Antibody substitutions against a Pseudomonas AlpA family transcriptional regulator

Target, the AlpA family regulator: MDFIHTDSPPIFLLRLRDVMDRVGLRSSAIYQSVQRGTFPKPIRLGDSASVAWLDQEVDAWLRTRLMSRPPNPPPRKRRLKGGHEGGQIND

Starting Fv, numbered sequentially along each chain: VH: QVQLKQSGPGLVQPSQSLSITCTVSGFSLSKYQFHWVRQSPGKGLEWLGVILANGTKRYNTPFTSRLSINKDNSKSQVFFKMNSLQSNDTAIYYCARASGYDPFYMDYWGQGTLVTVSA VL: DILLTQSPVILSVSPGERVSFSCRASQSIRSNLHWYQQRTNGSPRLLIKYARILMSGIPSRFSGSGSGTDFTLSINSVESEDIADYYCQQTLELPFTFGAGTKLELK

Co-folded model of the target and the binder:
Amino acid sequence: MDFIHTDSPPIFLLRLRDVMDRVGLRSSAIYQSVQRGTFPKPIRLGDSASVAWLDQEVDAWLRTRLMSRPPNPPPRKRRLKGGHEGGQIND
Amino acid sequence: QVQLKQSGPGLVQPSQSLSITCTVSGFSLSKYQFHWVRQSPGKGLEWLGVILANGTKRYNTPFTSRLSINKDNSKSQVFFKMNSLQSNDTAIYYCARASGYDPFYMDYWGQGTLVTVSA
Amino acid sequence: DILLTQSPVILSVSPGERVSFSCRASQSIRSNLHWYQQRTNGSPRLLIKYARILMSGIPSRFSGSGSGTDFTLSINSVESEDIADYYCQQTLELPFTFGAGTKLELK
């Protein structure tokens, strides 16, 4: 078996877990972005309710984020259980 | 219904600046990305740069010192400005829309603006 | 920059013939290749995204194949309205680049 020598690799389909791992978002955020038109829509697999995403489109979304350089966003608040880090003490 | 209409053709003298306005209709400009591409007999199609929905800009390296892409969401307009034109900048200049969630293919193009730089 | 080499420069065919357009990348671009049609005096028109996904409204006689470095656009039965220039574009990395094009003309 030698996938490295294949010149025409197949279209890759990603299931939700693969997408979450790839983009670092929870499923609710992914679906909200799909609803808003800011994340690729999934495709249906056959006649089932199962869906998948085209690897190329998820990769394009990621590459768009990397191309984007919004102003330095304010630091996100971290969930800390009794930790001091929640206070932004760095001046 | 999706339309990108560009300002008319231009004659530009060497070392002068070029400005083109792309006015869009049929969709919200703020949700899309816009590319500028030029076409000349000598070099064919040449990507110049992009402005993303969030305002981030990327320019092709040879043009970074003289190209400016801006937009005004309230006027539904994308602006292209290039300074220090020379005769080899003679080309047809296009604005092109990327799809709403994927900036990596250009699904609608303006009609093009012929720009001639006098010799 | 990733160079795209299109061949041949000109394809001369009769209506009804099958034709293929070649695009070769200087390095692997996986499937980040798109095909555009440009008729005389027209703007480019997107035919195929990501090597082989046909855009809505494009006739089914058009198809695309390939990945990595070698890509093909095919028309299985050329019609007169297909007379145009055809360009490939890569979008794996900046700067995005286009091939020099292949002209399709009638014999």

All structures and binding effects here are computed predictions, not measurements.

Is VL Y50->L a stronger binder than the starting design, a weaker binder, or no change?

Prediction: Weaker binder. The tyrosine rests against target Q56, and with leucine the complex cannot be modelled reliably. A broad ring probably covers the glutamine better than a short, branched side chain. The starting design stays.

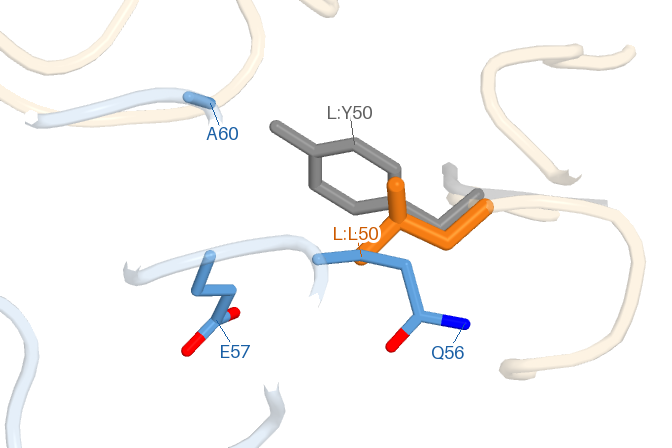
VL Y50->L near target Q56, E57 and A60, with the old side chain grey, the new one orange and target residues blue. In every panel, a dashed line is a polar contact in that particular model; the text counts only contacts that most of the models share.

Does VH R58->L/VH D102->G/VL R30->G/VL Y50->N improve binding over the starting design?

Prediction: No, a regression. Originally VH R58 hydrogen-bonds to the target M67 backbone, while VH D102, VL Y50 and, faintly, VL R30 meet target A60, Q56 and D59 respectively. Shorter replacements may fail to reach these partners, but the mutant has no dependable pose and is dropped.

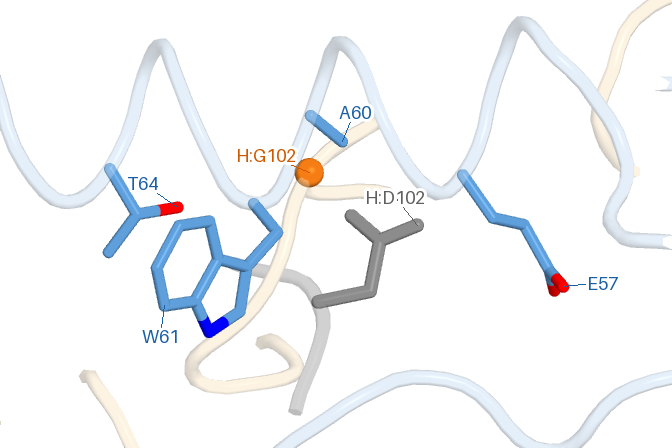
VH D102->G, overlaid on the earlier pose, with target E57, A60, W61 and T64.

Would you expect VL L92->E to destabilise the complex?

Prediction: No, the complex is likely stabilised. Both residues hydrogen-bond to target R63 through their backbone, so the contacts do not explain the gain. A negative charge near that arginine plausibly helps. The glutamate is carried forward.

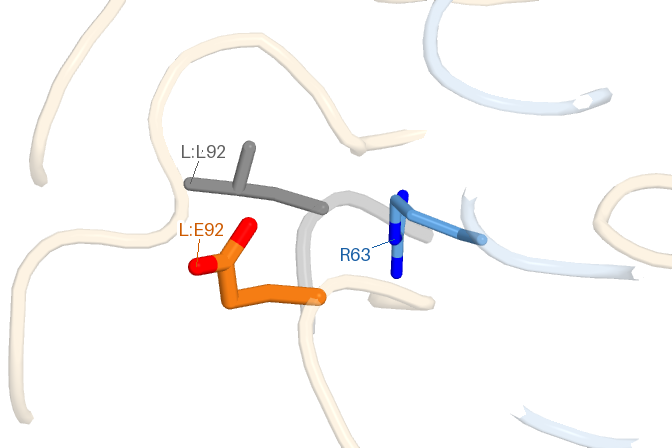
VL L92->E beside target R63.

Against the best design so far, which bin fits VH R58->V/VL R30->Y: stronger binder, weaker binder, or no change?

Prediction: Much weaker binder. VH R58 lies against target M67, and VL R30 forms a salt bridge with target D59, despite sitting near the like charge of target R63. The mutant cannot be placed reliably, perhaps for want of that reach and charge pairing. Both arginines stay.

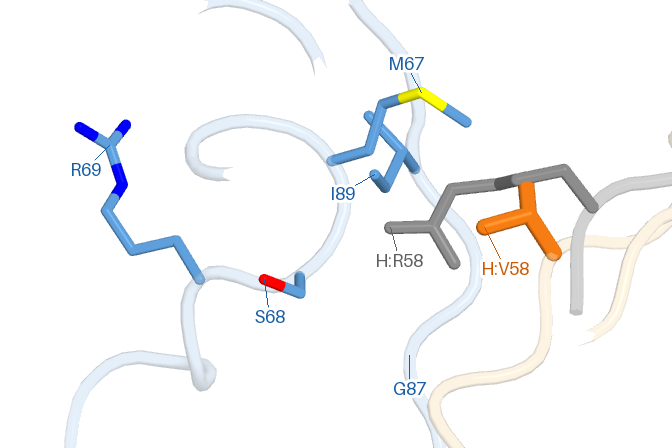
VH R58->V with target M67, S68 and R69.

Does VL S31->T represent an improvement in binding?

Prediction: No; binding is neither better nor worse. Serine has no consistent partner, and threonine only grazes target Q56 as the pose shifts. So light a touch seems to add little, and the substitution is not kept.

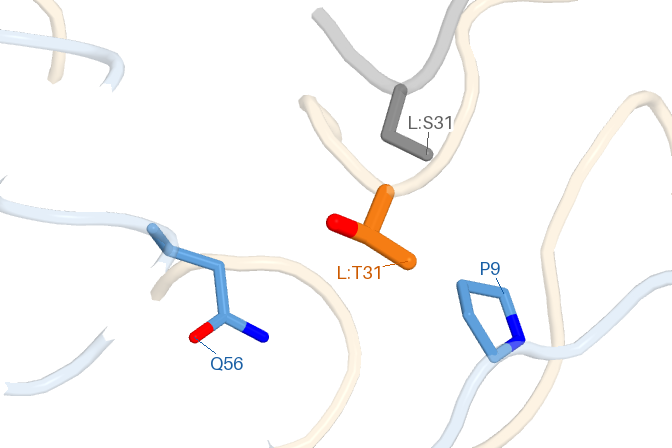
VL S31->T with target P9 and Q56.

Would you expect VH L52->I/VL N32->Y/VL Y50->F/VL R52->Q to destabilise the complex?

Prediction: Yes, the complex is likely destabilised. Beforehand, VH L52 contacts target M67, VL N32 hydrogen-bonds to target R63, VL Y50 covers target Q56, and VL R52 skims the surface around target I11. A bulky tyrosine may disrupt the asparagine's bond, but no trustworthy pose emerges to show it. All four are discarded.

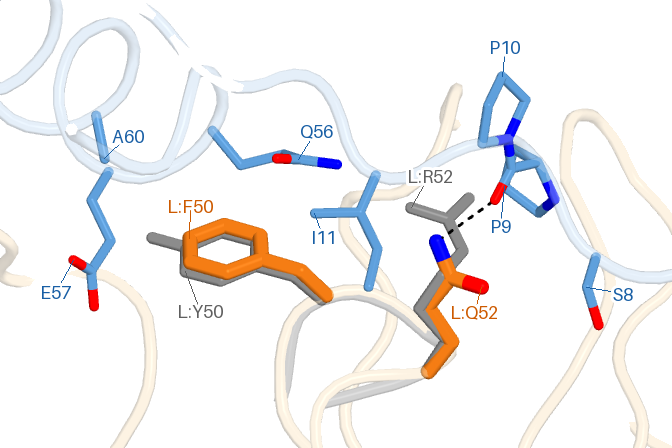
VL R52->Q/VL Y50->F with target P9, P10, I11 and Q56.

Where does VH Y101->F/VH P103->V belong: stronger binder, weaker binder, or no change?

Prediction: Stronger binder. The VH 101 ring keeps target T38, F39 and P40 and adds G37 and W61. VH V103 packs against target T64 as proline does, and both new residues gain backbone hydrogen bonds to that threonine. Replacing proline frees a backbone NH, which may help, though neither substitution is tested alone.

The shifted pose also brings VH T56, VL S67 and VL L94 into contact with target S68, P9 and M67 respectively. This becomes the best design so far.

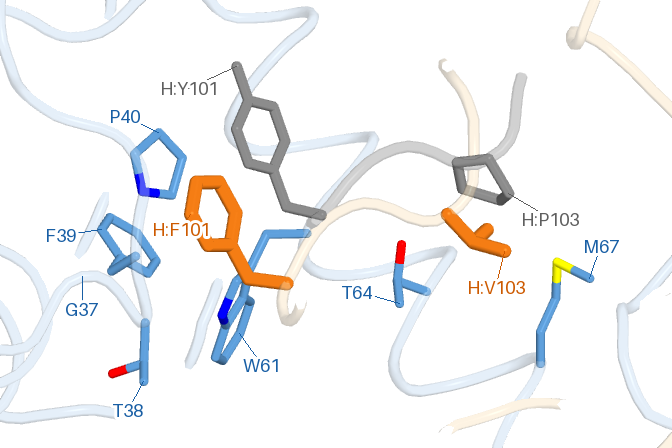
VH Y101->F/VH P103->V with target G37 to P40, W61 and T64.

Does VH L52->V/VH N54->D/VH D102->N/VL E92->A improve binding to the target?

Prediction: No, a large regression. Before the change, VH L52 sits against target M67 and S68, VH N54 bonds to the target S68 backbone, and VH D102 meets target A60. Removing the VL E92 charge near target R63 may contribute, but without a credible pose the cause stays open. The mutant is set aside.

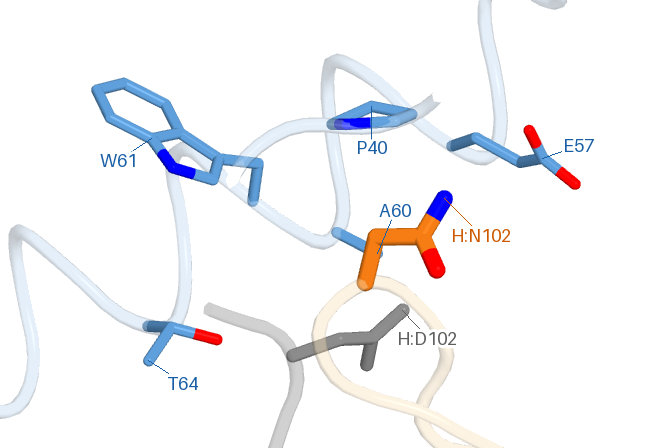
VH D102->N with target E57, A60, W61 and T64.

Is VH L52->M/VH F101->Y likely to destabilise the complex?

Prediction: Yes, the complex is likely destabilised. Methionine keeps target M67 but trades S68 for T64. Tyrosine retains only target T38 from the phenylalanine's broad patch and loses the backbone bond to target T64. That loss seems to outweigh a new bond from VH K31 to the target R36 backbone. The pair is not adopted.

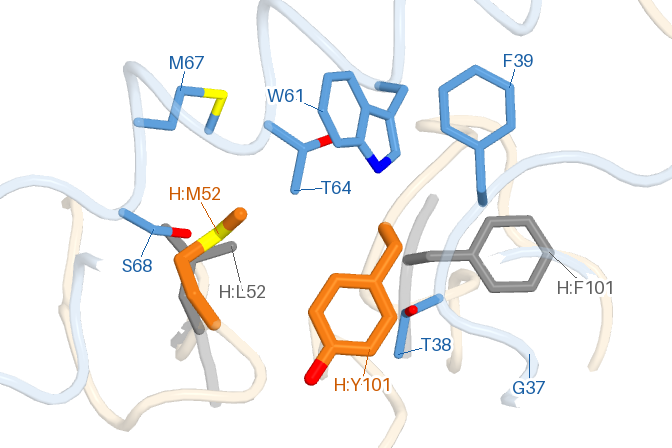
VH L52->M/VH F101->Y with target T38, W61, T64, M67 and S68.

Which bin fits VH F101->N/VH D102->V/VH V103->K/VL L94->M: stronger binder, weaker binder, or no change?

Prediction: Much weaker binder. The original VH residues cover target G37 to P40, A60, W61 and T64, while VL L94 touches target M67. Polar asparagine and charged lysine probably suit this packing poorly, although the mutant's placement is too uncertain to tell. Nothing is carried forward.

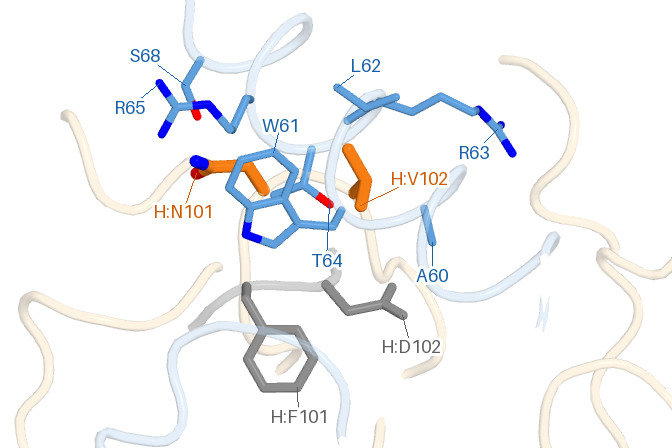
VH F101->N/VH D102->V, overlaid on the earlier pose, with target A60 to R65.

Is VH K31->G an improvement in binding?

Prediction: No; binding is essentially unchanged. Neither residue holds a lasting contact with the target, which probably explains why losing the side chain matters so little. Lysine stays.

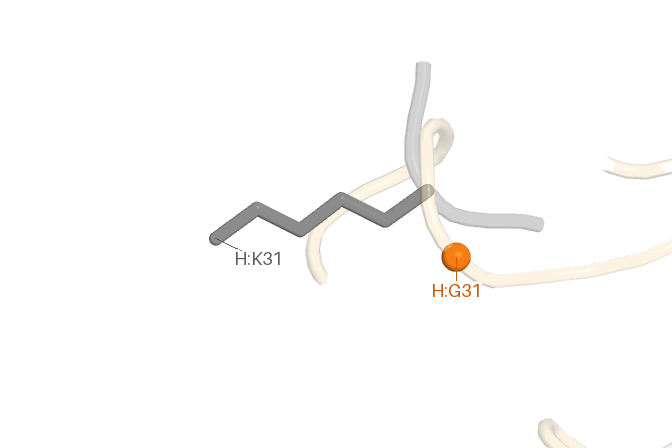
VH K31->G, with no target residue close enough to draw.

Would you expect VH T56->V/VH G100->A/VH F101->Y/VL S31->T to destabilise the complex?

Prediction: No, the complex is likely stabilised. Valine exchanges a hydrogen bond to the target S68 backbone for packing along target S68, R69 and P70. At two previously idle positions, VH A100 brushes target G37 and T38, and VL T31 meets target P9. VL F96 also reaches target M67.

This time VH Y101 keeps most of the phenylalanine's contacts, including the bond to target T64, so its fit appears to depend on context. The added nonpolar packing may explain the gain, and all four substitutions are kept.

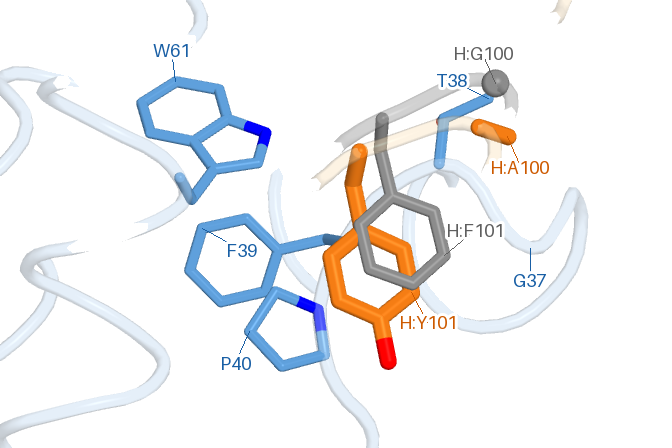
VH G100->A/VH F101->Y with target G37 to P40 and W61.

Is VH G55->N a stronger binder, a weaker binder, or no change?

Prediction: No change. Neither glycine nor asparagine engages the target steadily. VL T31 slips off target P9 at no evident cost, suggesting that this contact is minor. Glycine is retained.

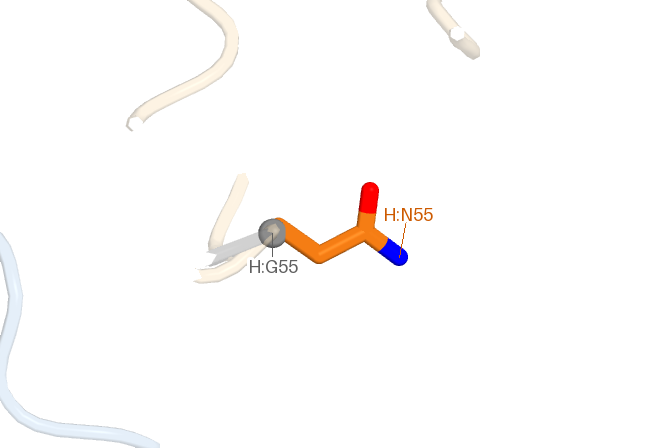
VH G55->N, with no target residue near enough to show.

Does VH Y101->F/VH F104->I/VL T31->R/VL N32->Y bind better than the best design so far?

Prediction: No, a large regression. Isoleucine keeps target A60 but loses R63 and M67, and VL 32 switches its hydrogen bond from target R63 to D59. VH F101 keeps its packing without the bond to target T64, and VL 31 moves from target P9 to Q56.

VH R58 and VL F96 also let go of target M67, and the former loses its bond to the target R69 backbone. A loosened hold on target R63 and M67 is a plausible cause. The mutant is dropped.

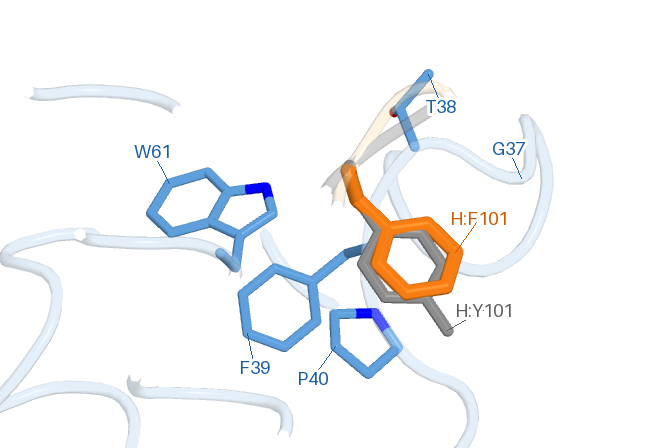
VH Y101->F with target G37 to P40 and W61.

Would VH R58->S/VH Y101->V/VH D102->H/VL L94->I destabilise the complex?

Prediction: Yes, the complex is likely destabilised severely. VH R58 bonds to the target backbone at M67 and R69, VH Y101 spans target T38 to P40 and W61, VL L94 meets target M67, and VH D102 makes only glancing contact. Serine and valine probably cannot replace the arginine's reach and the ring's area. No reliable pose is found, and none of the four is kept.

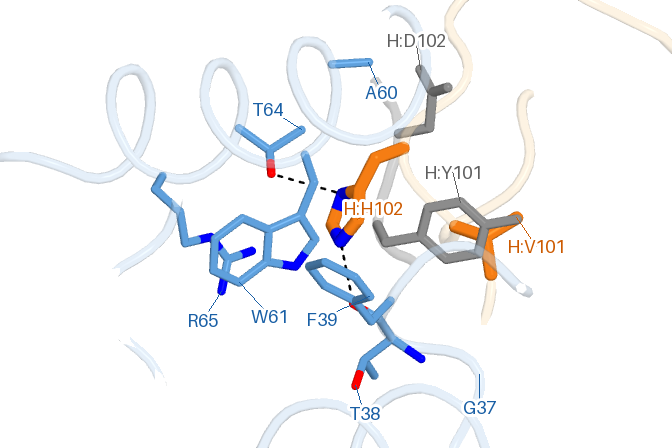
VH Y101->V/VH D102->H with target T38, F39, A60, W61 and T64.

Where does VH Q33->H/VH L52->M/VH S99->K/VL R52->S belong: stronger binder, weaker binder, or no change?

Prediction: Stronger binder. Histidine settles against target T64, which glutamine only skims, and methionine extends from target M67 to S68. VH 99 has no steady partner before or after, and VL 52 gives up target I11.

Elsewhere, VL Y50 regains target Q56, while VH Y101 gains target G37 but loses W61 and the bond to T64. Closer packing along the target helix may outweigh the losses, though no single substitution can be credited. All four are kept.

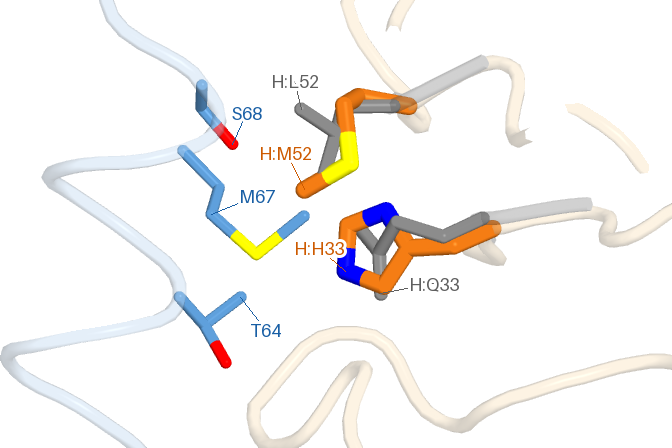
VH Q33->H/VH L52->M with target T64, M67 and S68.

This mutant is the best design overall, predicted to bind far better than the start: VH: QVQLKQSGPGLVQPSQSLSITCTVSGFSLSKYHFHWVRQSPGKGLEWLGVIMANGVKRYNTPFTSRLSINKDNSKSQVFFKMNSLQSNDTAIYYCARAKAYDVFYMDYWGQGTLVTVSA VL: DILLTQSPVILSVSPGERVSFSCRASQSIRTNLHWYQQRTNGSPRLLIKYASILMSGIPSRFSGSGSGTDFTLSINSVESEDIADYYCQQTEELPFTFGAGTKLELK

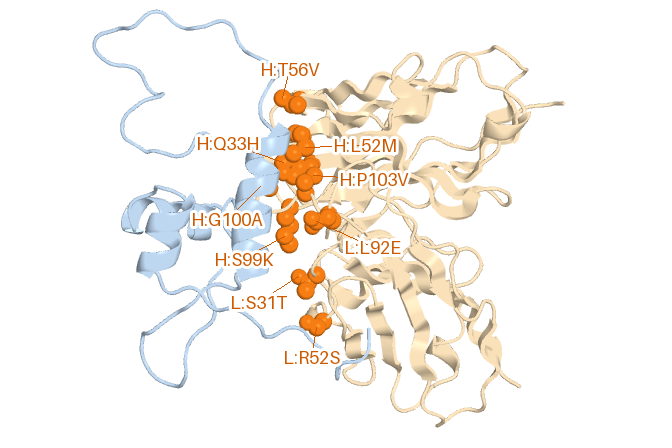
The whole final complex, with the target pale blue, the binder pale orange and side chains that differ from the start as orange spheres.

The predictions favour a binder that wraps the target helix from Q56 to S68. Target T64 and M67 suit mostly nonpolar cover, supplied by VH M52, V103 and F104 and VL L94 and F96, with VH H33 alongside. The target loop from G37 to P40 favours an aromatic ring at VH 101, tyrosine or phenylalanine according to context. Small nonpolar residues fit at VH 56 and 100, though most of these preferences come from grouped substitutions.

Among polar contacts, the predictions favour hydrogen bonds to target R63 from VL N32 and the backbone of VL 91 and 92, with glutamate preferred to leucine at VL 92. Positive VL R30 and K49 pair with target D59 and E57, VH N54 and R58 bond to the target backbone at the helix end, and VL Y50 covers target Q56. The predictions disfavour mutants that shorten VH R58, put a bulky ring at VL 32, or remove the ring from VL 50, VH 101 or VH 104. Every mutant replacing VH D102 also fares worse, although that change is never tested alone.